Scientist: The target is an addiction module antidote protein from an unclassified Bifidobacterium, with this sequence: MTEFKEYDISDHLRSKQEIADYINDSFAEASAIDDDQEAASTMLAVLRDAATAERKMSDIARRADVGRSSLYHSLSKDANPSFRTILSAIRELGWELQITPRKAVA

The starting minibinder is: MSTEEVKKIIDEAVDAYNLVKRNMMSKEELREIIQFLEEVARELERDYREAKRAGSPEAEKIKKNILILKYYISQFQERLEEMQ

The predicted pose of the binder on its target:
Amino acid sequence: MTEFKEYDISDHLRSKQEIADYINDSFAEASAIDDDQEAASTMLAVLRDAATAERKMSDIARRADVGRSSLYHSLSKDANPSFRTILSAIRELGWELQITPRKAVA
Amino acid sequence: MSTEEVKKIIDEAVDAYNLVKRNMMSKEELREIIQFLEEVARELERDYREAKRAGSPEAEKIKKNILILKYYISQFQERLEEMQ
């Protein structure tokens, strides 16, 4: 309940590639945030956007997709979800984790 | 920069992206929107740093909007590279 409102991109990510690009670009930017709690919170917000976009893409006037709705709620319930919860969310979205070395900058 | 201004700018980026998908953006138009969005992102980065120093809860919202702008910049840069 504030005057400032973040933009909802989930209506505008309409393919798996667009969602993946959004996640990857956003994670690269978030990994540069010095505060671990802020970085994690930012990454979780990006995953919630991605989950919402996936649900909207699959919601083609069918029955409610309880599994995908449950995923969004799992990501939203806990400010500090377990890695198991995050891994489950990533797998449910159809993605896998890959690790790329950070560039060596001071 | 106000919430309303940022929303209009992102909506414009969305509209331009839809034109890109239809092959309706020229190289010059892509260069212009990239430059414009980069300028906006720099202004929002300053807003983010200021909000962060002040301990404002809005810092995270500003950061999210920056991420969205950078997503569209990256998409437009990718398209421009494909055309060259």
């Amino acid at each position: 309940m504030t005057e400032f409102k973040e933009y909802d991109i989930s209506d505008h990510l309409r393919s798996k590639q667009e969602i993946a690009d959004y996640i990857n670009d956003s994670f690269a930017e978030a990994s540069a945030i010095d505060d671990d709690q802020e970085a994690a919170s930012t990454m979780l917000a990006v995953l919630r956007d991605a989950a919402t976009a996936e649900r909207k893409m699959s919601d083609i006037a069918r029955r409610a997709d309880v599994g995908r709705s449950s995923l969004y709620h799992s990501l939203s319930k806990d400010a500090n979800p377990s890695f198991r919860t995050i891994l489950s969310a990533i797998r449910e979205l159809g993605w896998e984790l890959q690790i790329t070395p950070r560039k060596a900058v001071a | 920069m106000s919430t309303e201004e940022v929303k209009k700018i992102i909506d414009e980026a969305v509209d331009a992206y839809n034109l890109v998908k239809r092959n309706m953006m020229s190289k010059e138009e892509l260069r212009e929107i990239i430059q414009f969005l980069e300028e906006v992102a720099r202004e929002l980065e300053r807003d983010y740093r200021e909000a962060k120093r002040a301990g404002s809860p809005e810092a995270e919202k500003i950061k999210k909007n920056i991420l969205i702008l950078k997503y569209y910049i990256s998409q437009f840069q990718e398209r421009l590279e494909e055309m060259q």

Colleague: All structures and outcomes here come from computation, not measurement, and real binding may differ.

Scientist: Do K21F, E58Y, K61L and K63E give the binder better affinity than the starting design has?

Colleague: No, predicted affinity is far poorer. The starting design remains the parent, meaning the best so far. Its Lys21 forms a salt bridge with target Glu18, Glu58 and Lys61 lie against target Phe4, and Lys63 touches target Ile33. The mutant has no reliable pose. Removing three lysines may hurt against this acidic surface, but no single substitution can be blamed.

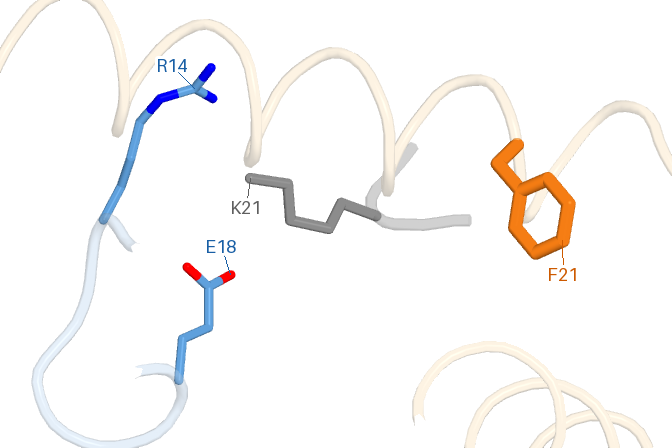
K21F laid onto the parent's pose near target Arg14 and Glu18, with the old side chain gray, the new one orange and target residues blue. Here and below, any dashes link polar atoms that lie close in one sampled model; the description keeps to bonds found in a majority of the models.

Scientist: Should I expect I10Y, E58K, K61F and Q75N to leave binding intact, or change it?

Colleague: Expect a change for the worse, so the parent stays. Binder Tyr10 and Phe61 keep the packing of the residues they replace, but Phe61 lacks Lys61's hydrogen bond to the target's Phe4 backbone. Binder position 58 lets go of that Phe4, and the shorter Asn75 loses the hydrogen bond to target Asp21. These losses may add up.

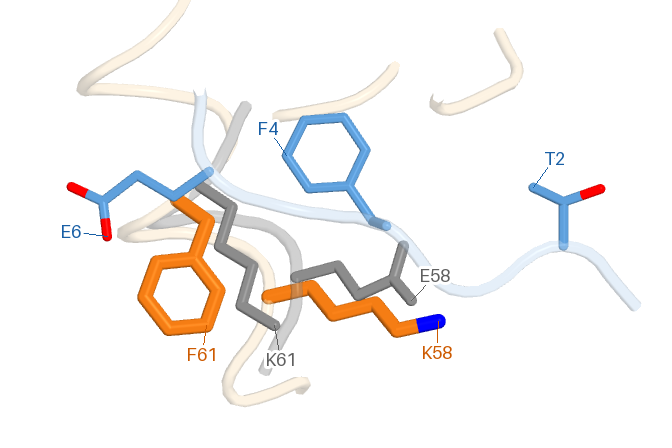
K61F and E58K near target Thr2, Phe4 and Glu6.

Scientist: Would the binder bind better or worse after K7I and K52N?

Colleague: Neither, it is predicted to be similar, and the parent is unchanged. Binder Ile7 rests against target Tyr7 as the lysine does, suggesting that carbon contact suffices there. Binder Asn52 gives up the salt bridge to target Glu38, which therefore seems dispensable.

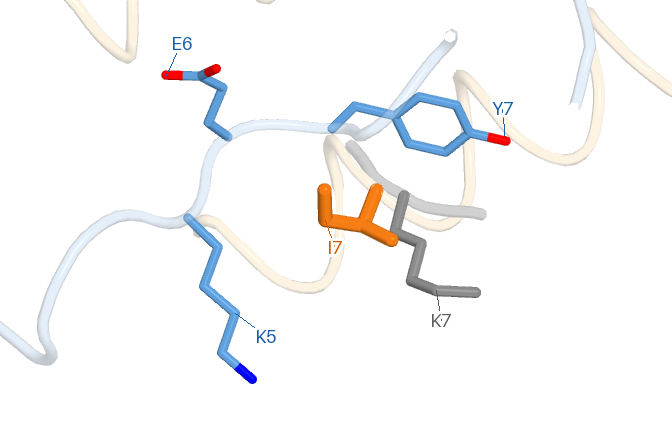
K7I beside target Lys5, Glu6 and Tyr7.

Scientist: What's the binding outcome of K7E, V14A, E60M and I62L?

Colleague: A large predicted reduction, so none is kept. In the parent, Lys7, Val14 and Ile62 pack against target Tyr7, His12 and Phe4 respectively, while Glu60 only grazes target Ser41. The mutant cannot be placed with confidence, leaving no contacts to explain the drop.

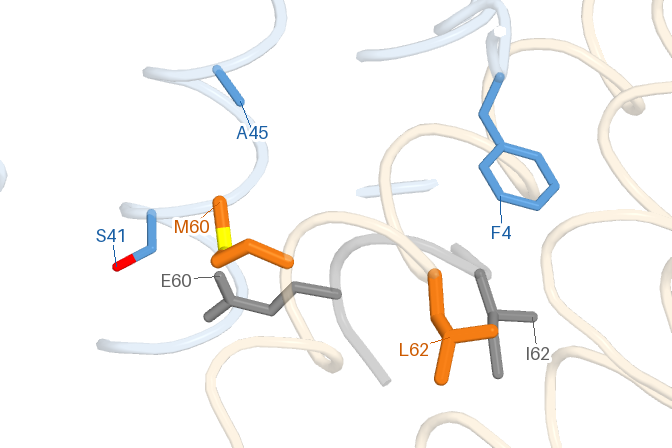
E60M and I62L near target Phe4, Ser41 and Ala45.

Scientist: Is E58W an upgrade over the parent for binding?

Colleague: Yes, it's a predicted upgrade and becomes the parent. Near the start of the binder's third helix, Glu58 touches only target Phe4, whereas Trp58 covers Glu3 as well. Binder Asn65 also gains contact with target Glu6. The broad indole ring probably offers the target's N-terminal loop a better resting surface than a carboxylate does.

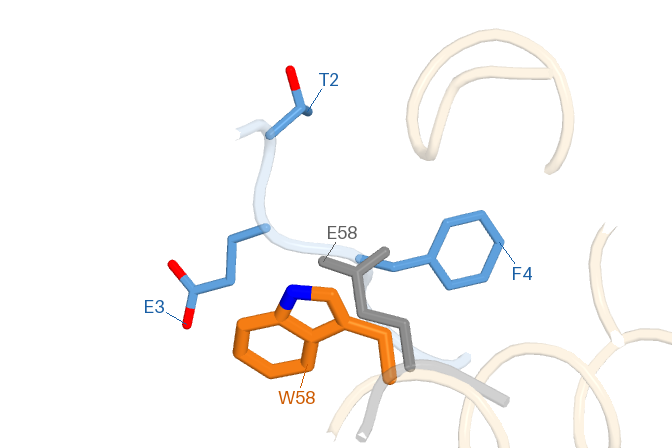
E58W beside target Thr2, Glu3 and Phe4.

Scientist: Do T3S, Y17H, E60Q and Q75R give better affinity than this parent has?

Colleague: Yes, better predicted affinity, and all four carry forward. Where binder Gln75 hydrogen-bonds to target Asp21, Arg75 forms salt bridges with both Asp21 and Asp25. Binder Gln60 adds packing and a backbone hydrogen bond at target Ser41. Binder Ser3 loses threonine's hydrogen bonds to the target backbone but packs against Phe4 and Lys5, and binder His17 largely abandons target Glu18. Arginine's match to the acidic pair is a plausible contributor, though it isn't tested alone.

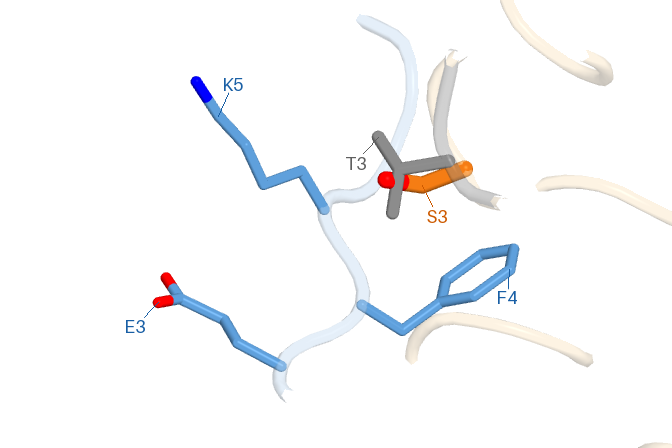
T3S beside target Glu3, Phe4 and Lys5.

Scientist: Should I expect S3D, D47A, Y48V and N65A to preserve binding, or change it?

Colleague: Expect it to stay intact, with no change of parent. Binder Asp3 adds a hydrogen bond to the target's Lys5 backbone, and position 47 makes no lasting contact either way. Binder Val48 loses the hydrogen bond to target Glu38, and Ala65 loses those to the target's Lys5 and Tyr7 backbone. Those bonds seem less necessary than they look, unless the other substitutions compensate.

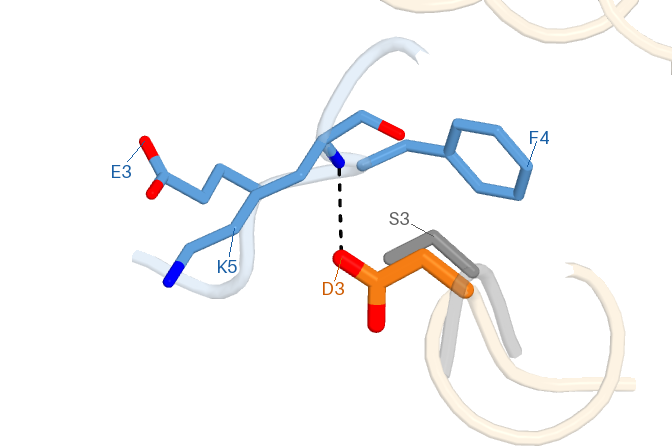
S3D beside target Glu3, Phe4 and Lys5.

Scientist: Would it bind better or worse with S3W, V14L, Y48R and K63N?

Colleague: Worse, the prediction suggests, so these are dropped. Binder Trp3 spreads along target Phe4 through Tyr7, Leu14 keeps target His12, and Arg48 and Asn63 both engage target Glu38. However, the binder loses position 63's contact with target Ile33, Lys61's with target Phe4, and hydrogen bonds from Trp58 and Gln60. The new contacts may come at the expense of the existing fit.

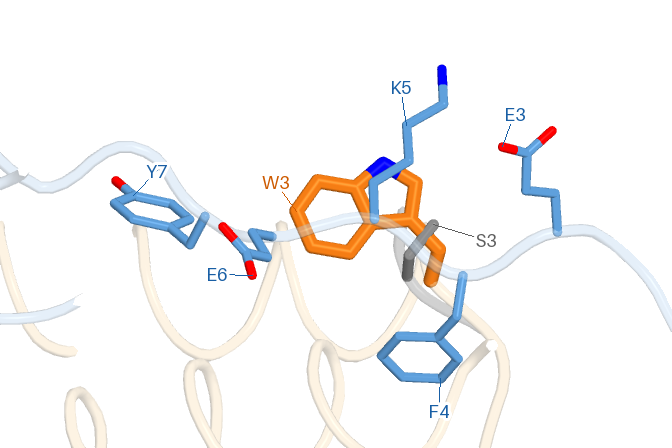
S3W alongside target Glu3 through Tyr7.

Scientist: What does M83L do to binding?

Colleague: No meaningful shift is predicted, and the parent keeps methionine. At the far end of the binder's third helix, neither side chain makes steady contact with the target, so the swap presumably has little to act on.

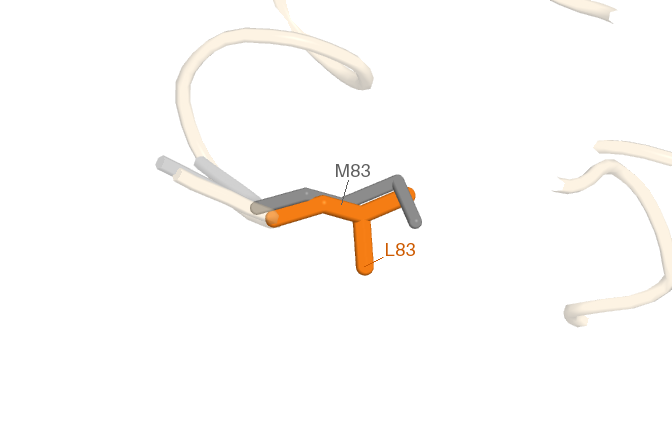
M83L, with no target residue close enough to draw.

Scientist: Are N65K and Y71T an upgrade?

Colleague: No, they're a large predicted downgrade, and the parent stands. Its Tyr71 sits among target Ile9, Leu13, Asp21 and Tyr22, a mostly hydrophobic patch that threonine is probably too small to fill. Binder Asn65 lies against the target's N-terminal loop, where alanine appears tolerable but lysine might crowd it. Without a trustworthy pose for the mutant, either explanation is possible.

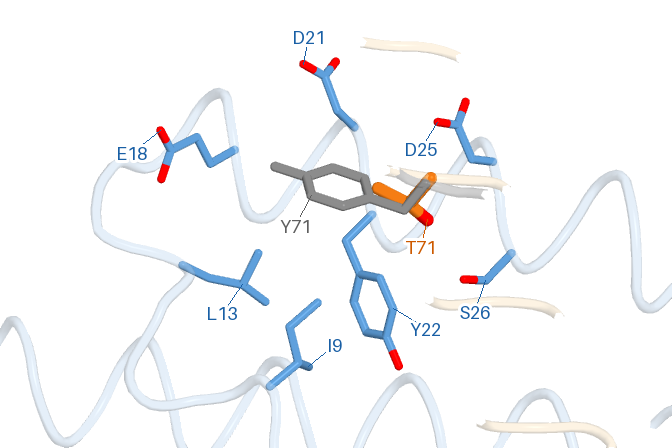
Y71T laid onto the parent's pose near target Ile9, Leu13, Asp21 and Tyr22.

Scientist: Do K61P and K64M give better affinity than the parent has?

Colleague: Yes, better computed affinity, making this the new parent. Binder Met64 gives up lysine's salt bridges to target Glu6 and Asp49, but still packs on Glu6 and Ala45 and now reaches Val46. Binder Pro61 keeps contact with target Phe4 and Glu6, and binder Leu44 joins in against Phe4. Nonpolar packing may be worth more here than charge pairing, although the two substitutions can't be separated.

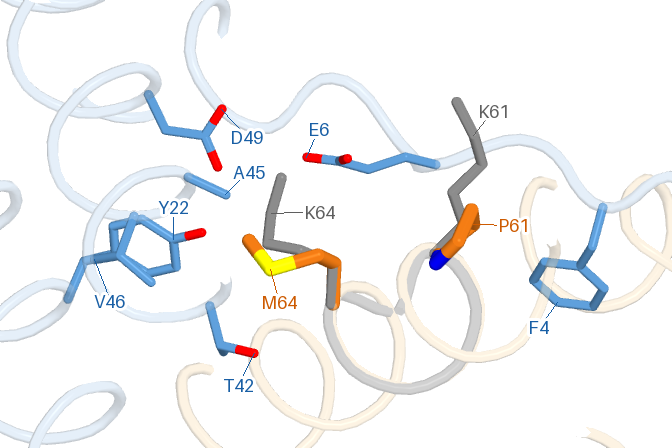
K64M and K61P near target Phe4, Glu6, Ala45, Val46 and Asp49.

Scientist: Should I expect D11W and W58S to leave binding as it is?

Colleague: No, expect it to worsen, so neither is adopted. The parent's Trp58 now spans target Met1 through Phe4, while the small Ser58 hardly reaches Phe4. Binder Trp11 still packs on target Tyr7 but lacks aspartate's hydrogen bond to it. Losing the ring at 58 is a likely cause, given its benefit when introduced alone.

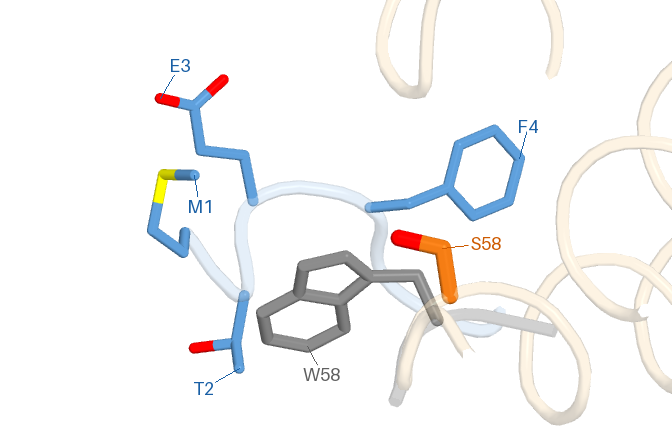
W58S beside target Met1 through Phe4.

Scientist: Would the binder do better or worse after K21F, M64Q, Y71W and R75K?

Colleague: Far worse, by prediction, and the parent holds. Binder Phe21 loses the salt bridge to target Glu18, Gln64 loses target Val46, and Lys75 pairs with target Asp21 but not Asp25. Binder Trp71 shifts from target Ile9 and Asp21 toward Glu18 and Asp25, so a larger ring may not fit that patch as well. Any of these could contribute.

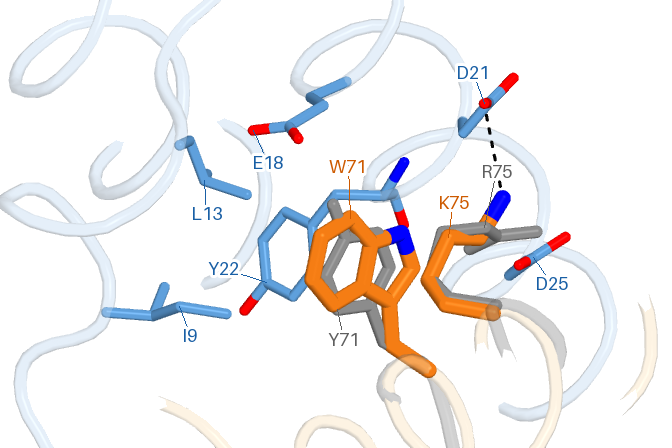
Y71W and R75K near target Ile9, Leu13, Glu18, Asp21, Tyr22 and Asp25.

Scientist: What's the binding outcome of W58K, I62V, M64N and R75Y?

Colleague: A large computed reduction, leaving the parent in place. Binder Val62 still meets target Phe4, but Lys58 retains only Phe4 from the stretch that tryptophan covers. The short, polar Asn64 loses target Ala45 and Val46, and the uncharged Tyr75 leaves the target's aspartates. The mutant probably suffers from weakening several sites together.

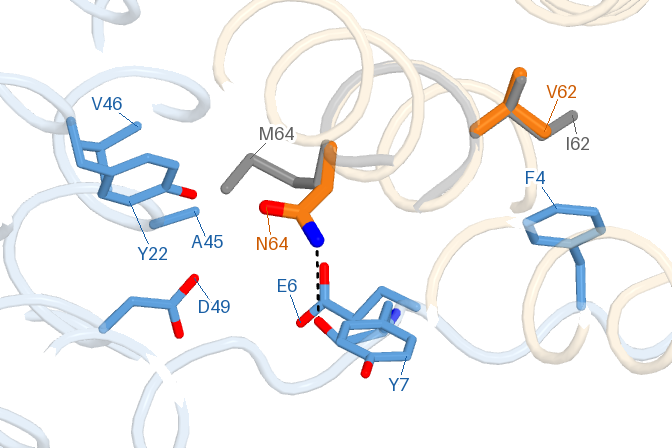
M64N and I62V near target Phe4, Glu6, Ala45 and Val46.

Scientist: Are W58H and R75K an upgrade over the parent?

Colleague: No, they're a predicted downgrade and are set aside. Binder His58 keeps target Glu3 and Phe4 but misses Met1 and Thr2, and binder Lys75 again bridges only to target Asp21. A smaller ring and a more compact charged group each seem to cover less of the target.

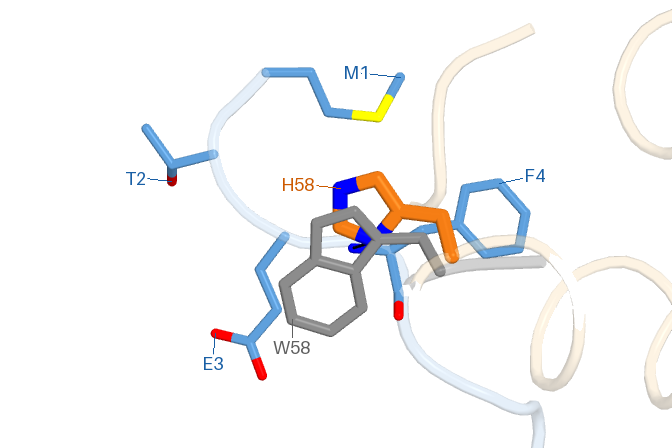
W58H beside target Met1 through Phe4.

Scientist: Does I62M give better affinity?

Colleague: No, about equal predicted affinity, so the parent keeps isoleucine. Binder Met62 packs against target Phe4 just as Ile62 does, suggesting that either hydrophobic shape can do this job.

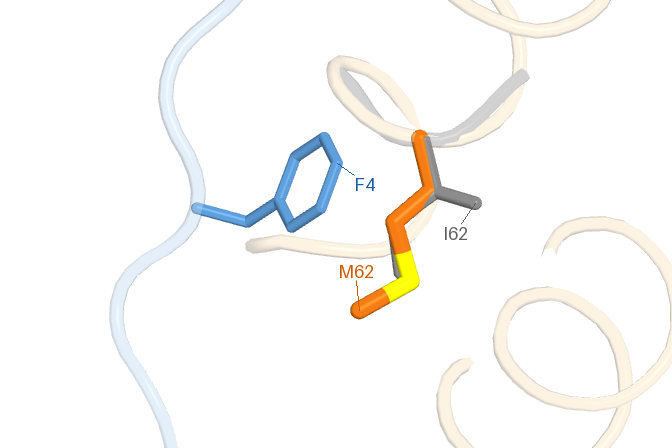
I62M beside target Phe4.

Scientist: Should I expect D11N and R75S to leave binding intact, or change it?

Colleague: Expect a large change for the worse, and neither is kept. Binder Asn11 loses the hydrogen bond and most of the contact with target Tyr7, while binder Ser75 loses the salt bridges to target Asp21 and Asp25. Every mutant that replaces Arg75 fares worse, which points to its importance, though each carries other substitutions.

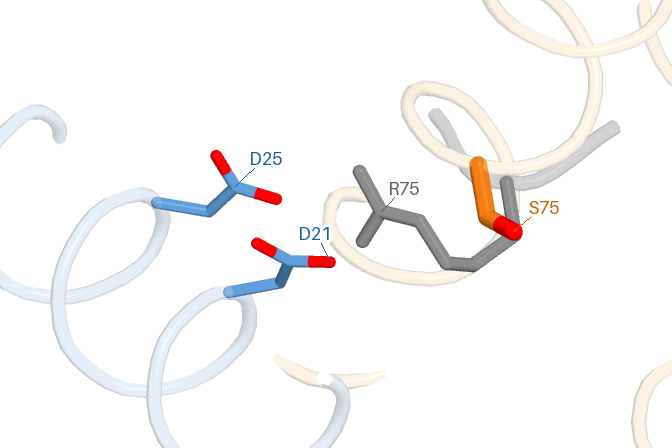
R75S near target Asp21 and Asp25.

Scientist: Which design is best overall?

Colleague: The current parent, which carries T3S, Y17H, E58W, E60Q, K61P, K64M and Q75R. It is predicted to bind far better than the start, with a confidently modelled interface. Its sequence is: MSSEEVKKIIDEAVDAHNLVKRNMMSKEELREIIQFLEEVARELERDYREAKRAGSPWAQPIKMNILILKYYISRFQERLEEMQ

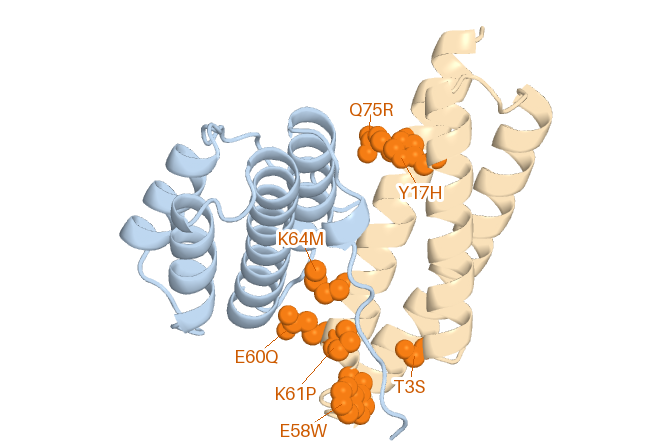
The final complex, with the target pale blue, the binder pale orange and side chains that differ from the start as orange spheres.

Scientist: What does this target want from a binder?

Colleague: The predictions favor an interface carried mainly by the binder's third helix. The clearest preference is tryptophan at 58, against target Met1 through Phe4, since that gain appears with a single substitution. Beside it, isoleucine or methionine at 62 suits target Phe4. Grouped substitutions support proline at 61 together with methionine at 64, which reaches target Ala45 and Val46. They also support tyrosine at 71 against target Ile9, Leu13 and Tyr22, and arginine at 75 for target Asp21 and Asp25.

On the binder's first helix, keeping Asp11 for target Tyr7 and Lys21 for target Glu18 looks prudent, while positions 7, 52 and 83 appear more forgiving. The predictions argue against smaller side chains at 58, short polar ones at 64, and replacing Tyr71 or Arg75, as well as against adding bulk for new contacts at the cost of established ones.